# Editing a minibinder against an ASCH domain-containing protein

The target, an ASCH domain-containing protein from the FCB group: MGKKLTLPLKGKWFDMIKSGIKKEEYREINPYWVIRLFPKSERFYIKECCLDGLSKLSTADARLVLQVNIEGFINNSIVDTFDEIVFTKGYPRKNDQSRRLIFQNPRIRIGYGREEWGAEKNRKQFIITWDNED

The starting design, a 93-residue minibinder: GYRERFREAIRAFNRAYRRALRRVSARLLEKVRAVGEFFQEVADEVEAYFASPRFQGLSPGEREAEEKRVVAMFEVFAERNIKALRFLVRMSQ

Backbone model:
């Protein structure tokens, strides 16, 4: 009974992962992704501990508090992660396996990615990696 | 002042931390300790910032504004982590 994260990708990035060139995927650090990058069982905990109460702060300060807190939760193993990650090329029909890549044990950290692999320049992001042995 | 608010936020967290240590199940104790270590790291970083040459080099008005900003952020951070501890206690019920 594995927890699965499914992420649609533009064809360019999908093809680079498929070929083995691109070894990381990136997402912006914001409330949308903070909720979606962790299993559903963690969502209440993340909303209560990382997202609620931020309205007392400016947008910039709230983003910094969010980033510090979620990074600490990740680095200290306070939240669980998914067991499996599925990348799709666009939004394929569910029986189209040619547009799916499946990897085990996705891991998330916060840091600076590679622009040649689609990362934003000079901005910390969620960095997603996975096991390649499958 | 703002420094006293900072110290009170730490005291409030420490009270919640001690309560959580007493009440959580053995399976969640390591998570409670991780929250405590994480909180202390952030508190230490704020303290170090207030002692830093960069902060000390600000004008008096700039220091007060910066203290207000940093302490407000830290208070929100502390509130969130107190809720994290309370949630872990409830999961133990």

The site was a largely helical stretch of the target, roughly E42 to I78, mixing nonpolar side chains such as L57, V65 and V68 with charged ones such as E48, D52 and D61. The binder's helix 4 made most of the contacts, and helix 2 supplied the rest. Nothing here was made or assayed, so all structures and binding outcomes are predictions.

Each candidate was built on the baseline, meaning the best design so far. Edits always refer to the binder.

## F38W and R69N

With F38W and R69N in the sequence, predicted affinity was far lower. Binder F38 had rested against target V68, N69, G72 and F73, while binder R69 formed a salt bridge with target D61. The candidate had no reliable bound arrangement. Tryptophan may have been too large, and neutral asparagine could not replace the charge pair.

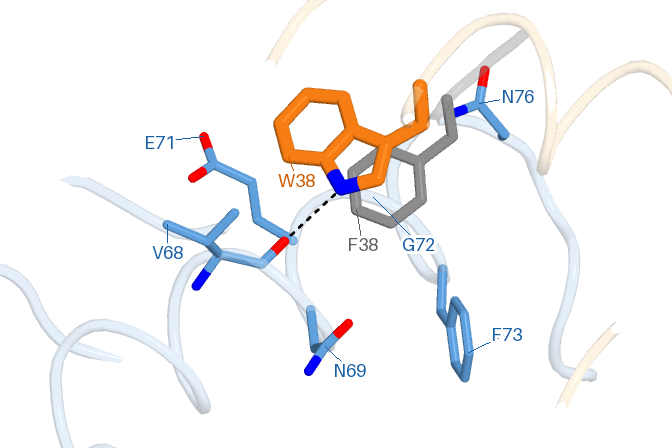
F38W near target V68, N69, G72 and F73, with the old side chain gray, the new one orange and target residues blue. In every panel, a dashed line is a polar contact in that particular model; only those that persist from model to model count as bonds in the text.

## V76L and E79R

V76L with E79R came out much weaker than the baseline in the prediction. Binder V76 had touched target L57, and binder E79 had paired with target K56. No dependable pose emerged. Arginine may have turned that attraction into repulsion, although the longer leucine could also have interfered.

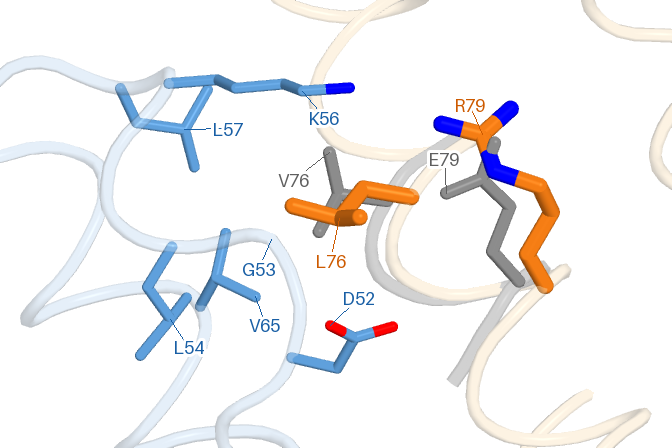
V76L and E79R near target G53, K56 and L57.

## R69F and V76I

The R69F and V76I candidate was predicted to be a far worse binder than the baseline, and its placement was uncertain. Phenylalanine gave up the salt bridge to target D61, while isoleucine added bulk where valine had met target L57. Either could have been responsible.

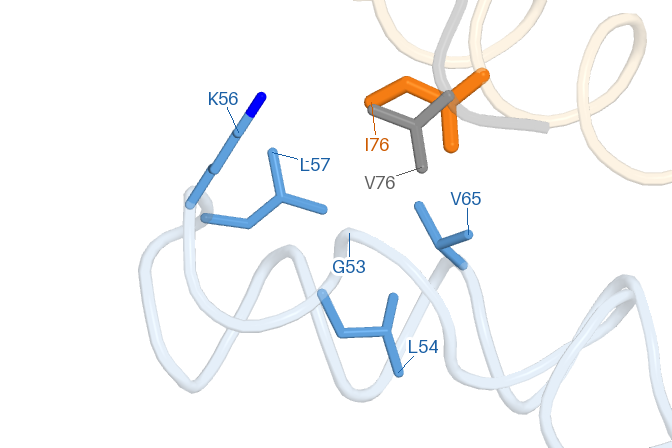
V76I beside target G53, L57 and V65.

## F38Y and V42L

Built into the baseline, F38Y and V42L greatly loosened modelled binding. The tyrosine hydrogen-bonded to the backbone of target V68 and still lay against V68 and G72, but lost phenylalanine's contacts with target N69 and F73. Binder L42 settled against V68, which valine had only grazed. Satisfying the hydroxyl may have pulled the ring out of position, so the new contacts were perhaps a poor trade.

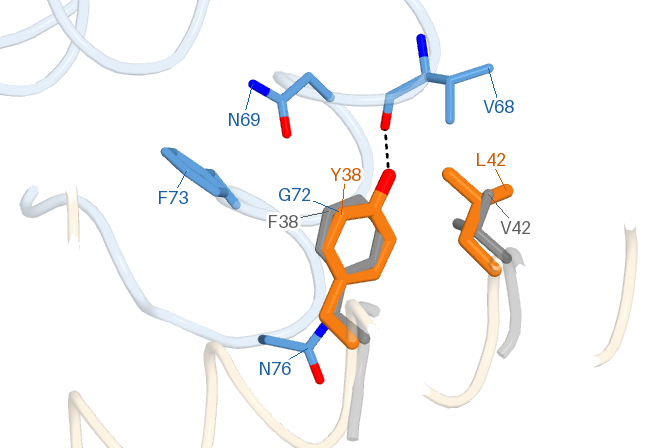
F38Y and V42L near target V68, N69, G72 and F73.

## R69E and N81L

Once R69E and N81L were in, computed affinity fell sharply, and no trustworthy complex was found. Glutamate put a negative charge where arginine had paired with target D61, and leucine could not keep binder N81's hydrogen bond to target N69. Every replacement of binder R69 removed its positive charge and fared badly, which suggested that the charge mattered, though none was tried alone.

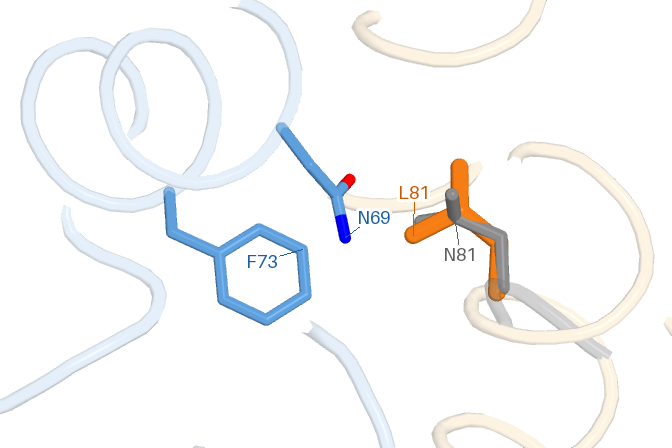
N81L near target N69 and F73, with the candidate overlaid on the baseline's pose.

## V76I and F77W

Against the baseline, V76I plus F77W was predicted to be much weaker. Binder V76 and F77 had contacted target L57 and N69, respectively, and the candidate could not be placed with confidence. Enlarging two neighbors may have held helix 4 off the surface.

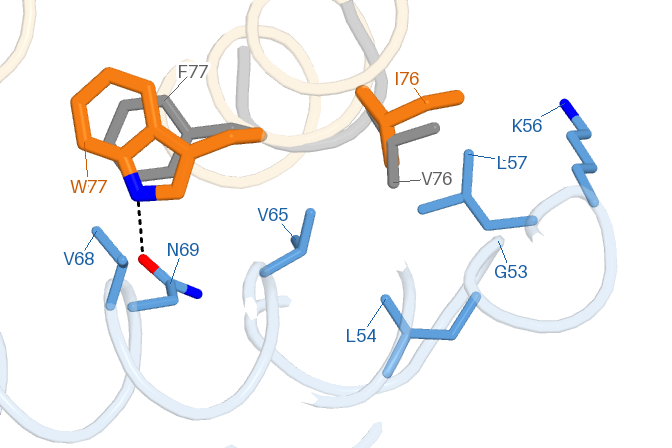
V76I and F77W near target L57, V65, V68 and N69.

## R80E and N81D

The candidate carrying R80E and N81D was a far poorer binder in the model, with no convincing pose. Binder R80 had donated hydrogen bonds to the backbone of target E48 and D52, and lay against C49 and D52. Glutamate cannot donate those bonds. With aspartate also replacing the asparagine that bonded to target N69, the pair brought negative charge toward an already acidic patch.

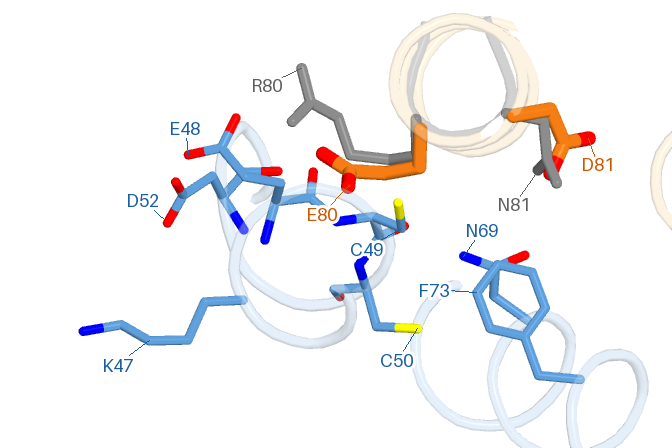
R80E and N81D near target E48, C49, D52 and N69, overlaid on the baseline's pose.

## F77Y and A84Y

Introducing F77Y and A84Y severely weakened predicted binding and left the binding mode unresolved. Binder A84 had sat against target Y45 and C49, where a tyrosine ring probably lacked room. The other edit added a hydroxyl to the ring that touched target N69, and its share of the loss was unclear.

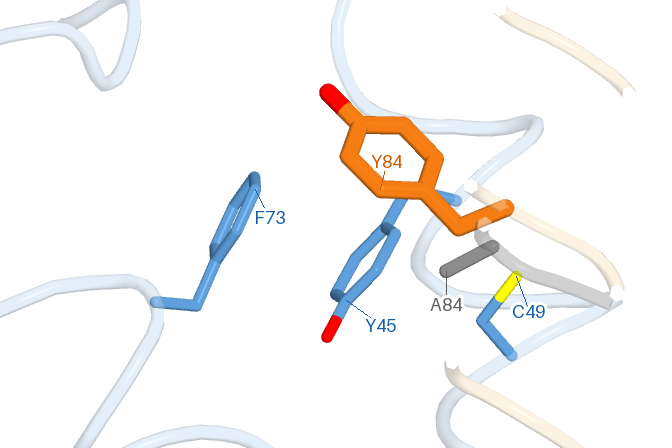
A84Y beside target Y45, C49 and F73.

## F38I and K83R

With F38I and K83R in place, expected affinity was far lower. Binder R83 kept lysine's salt bridge to target E48. Binder I38, however, touched target G72 and N76, losing V68, N69 and F73, and binder V35 came away from target I78. Those shifts suggested that a branched side chain substituted poorly for the flat phenyl ring.

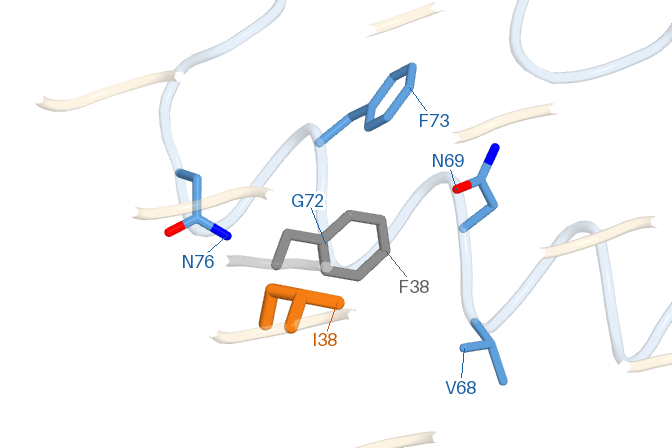
F38I near target V68, G72, F73 and N76.

## A34D and F87R

A34D with F87R was stronger than the baseline in the prediction, and both edits were carried forward. Binder F87 had leaned on target F44 and Y45. Arginine kept the Y45 contact while adding a salt bridge to target E42 and a hydrogen bond to the backbone of target I78. Its long stem and charged tip apparently suited this mixed surface, although the gain belonged to the pair. Binder D34 rested on target N76, which alanine had only brushed.

Elsewhere, binder K31 picked up target N76 and I78, and binder V76 reached target G53. Binder V35 lost target I78, and binder F38 and F77 both left target N69.

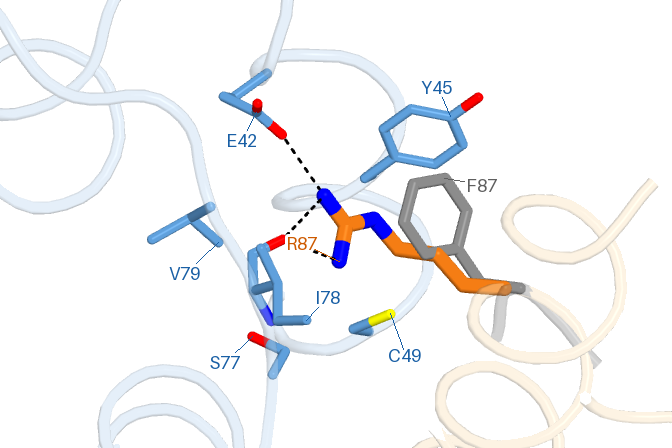
F87R near target E42, Y45 and I78, with the previous binder overlaid on the new pose.

## K83R and M91Y

The K83R and M91Y candidate was modelled as a much worse binder than the new baseline. Binder K83 had lain against target E48 and binder M91 against target I78, but no reliable pose remained. A rigid ring may have fitted less well than flexible methionine. Still, K83R had now appeared in two poor candidates, so it could not be assumed harmless.

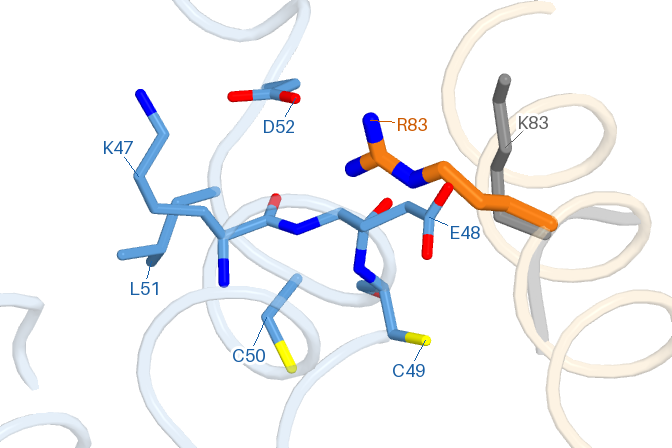
K83R near target E48 and D52, overlaid on the baseline's pose.

## A72F and F77Y

Added to the baseline, A72F and F77Y drastically loosened computed binding, leaving no credible docked structure. Binder A72 had only skimmed target L57, and binder F77 by then sat on target V68. A large ring may not have fitted at the first position, and a hydroxyl may have been unwelcome at the second.

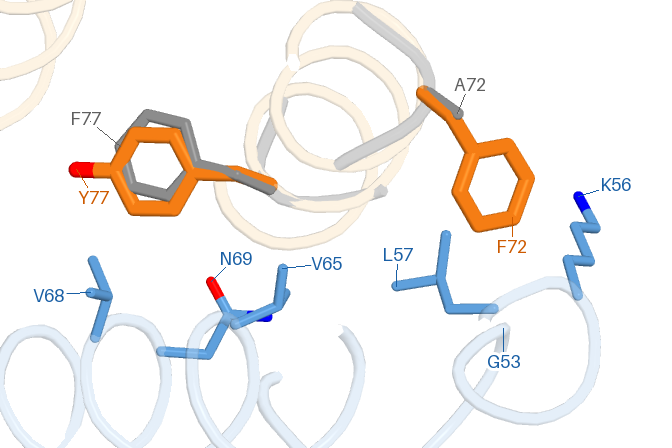
A72F and F77Y near target L57, V65 and V68, overlaid on the baseline's pose.

## K31R and N81Q

Once K31R and N81Q were included, predicted affinity was higher, and this candidate became the baseline. Binder K31 had hydrogen-bonded to the backbone of target N75 and touched N76 and I78, whereas arginine lay against target S77. Binder Q81, like the asparagine before it, scarcely reached target N69. Binder R80 gained a contact with target C50, but these changes did not clearly explain the improvement.

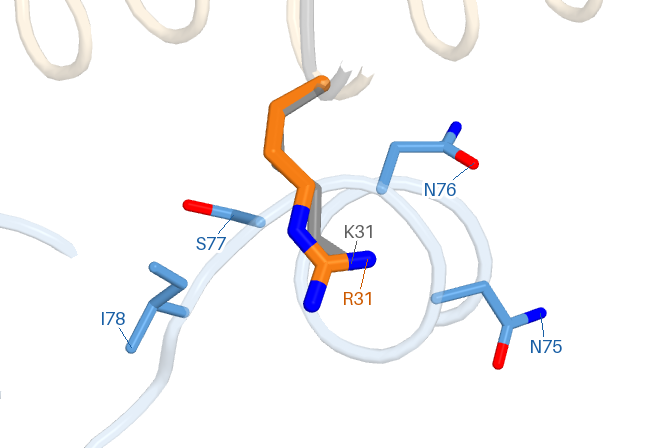
K31R beside target N75, N76, S77 and I78.

## R5E and R54A

Compared with the baseline, R5E plus R54A was predicted to be stronger, and both were kept. Neither position, in helix 1 and helix 3 respectively, made lasting contact with the target before or after. Elsewhere, binder L28 gained target I78 and binder R87 gained target F73. Any effect was presumably indirect, perhaps through the binder's fold or its reduced positive charge.

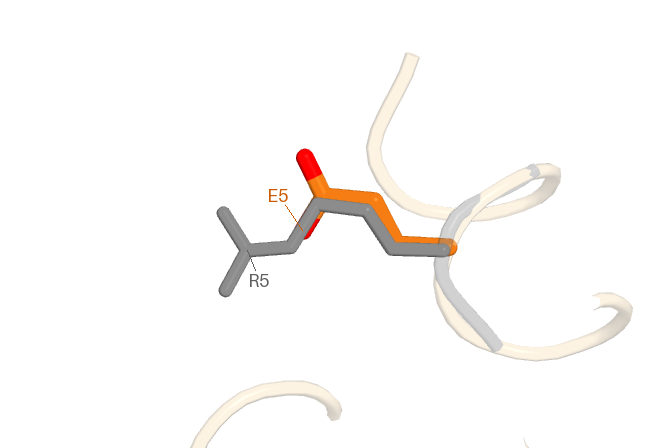
R5E, with no target residue near enough to be drawn.

## E79Y and R90K

In the model, the E79Y and R90K candidate was about as good a binder as the baseline, which stayed in place. Binder E79 had by then only a marginal contact with target K56, and binder R90 formed a salt bridge with target E48. Neither replacement held a steady contact, and binder R80 lost its salt bridge to target D52. These charge pairs thus seemed dispensable, at least in this combination.

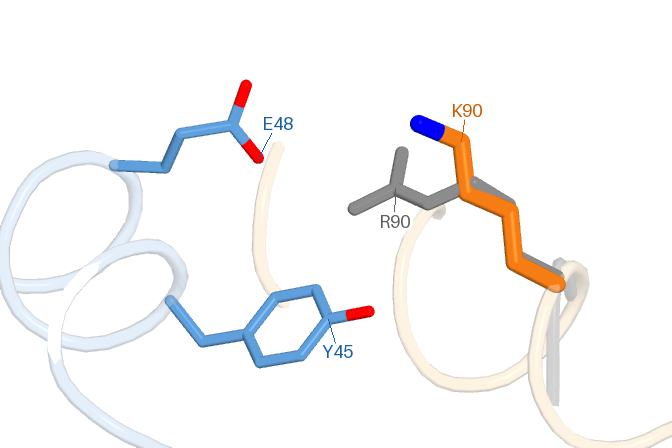
R90K near target Y45 and E48.

## V42W and R80M

Placed in the baseline, V42W and R80M loosened predicted binding, and the candidate was set aside. Binder W42 made fuller contact with target V68 than valine had. Binder M80 touched target C49, C50, L51, L54 and N69, but gave up arginine's backbone hydrogen bonds to target E48 and D52 and its salt bridge with D52.

Binder R31 gained target I78 and binder Q81 bonded to target N69, while binder M73 lost target L64 and binder R87 lost its bond to target S77. As with R80E, losing the backbone hydrogen bonds was a plausible cause.

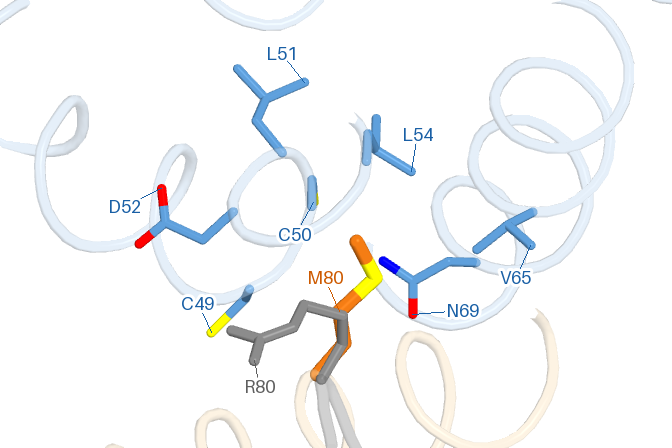
R80M near target C49, C50, L51, D52 and L54.

## The final design

The best design overall carried R5E, K31R, A34D, R54A, N81Q and F87R. It was predicted to bind far better than the starting design, with a confidently modelled interface.

Its sequence: GYREEFREAIRAFNRAYRRALRRVSARLLERVRDVGEFFQEVADEVEAYFASPAFQGLSPGEREAEEKRVVAMFEVFAERQIKALRRLVRMSQ

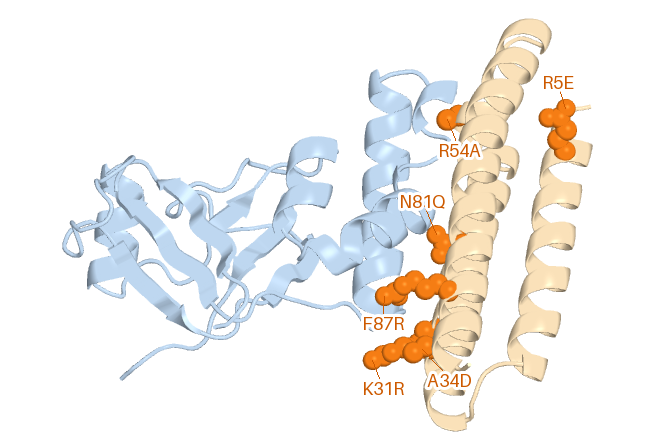
The final complex, with the target pale blue, the binder pale orange and side chains that differ from the start as orange spheres.

## What this target wants from a binder

Since edits always came in pairs, the preferences at individual positions are inferences. The predictions favored arginine at three places on helix 4: binder R69 facing target D61, R80 bonding to the backbone of target E48 and D52, and R87 reaching target E42, Y45 and the S77–I78 loop.

They also favored keeping the nonpolar center intact, with binder F38 on target V68 and G72, F77 on target V68, and M73 and V76 on target L57 and V65. At the edge, binder L28 and M91 covered target I78, while binder R31 and D34 met target S77 and N76. Binder K83 was best left as lysine beside target E48, whereas E79 and R90 appeared more tolerant.

The modelled outcomes argued against removing the charge at binder 69 or 80, replacing either central phenylalanine, or adding bulk at binder 42, 72, 76, 84 or 91. Overall, they favored a close-fitting nonpolar core flanked by long side chains able to donate hydrogen bonds to the target's acidic groups and exposed backbone.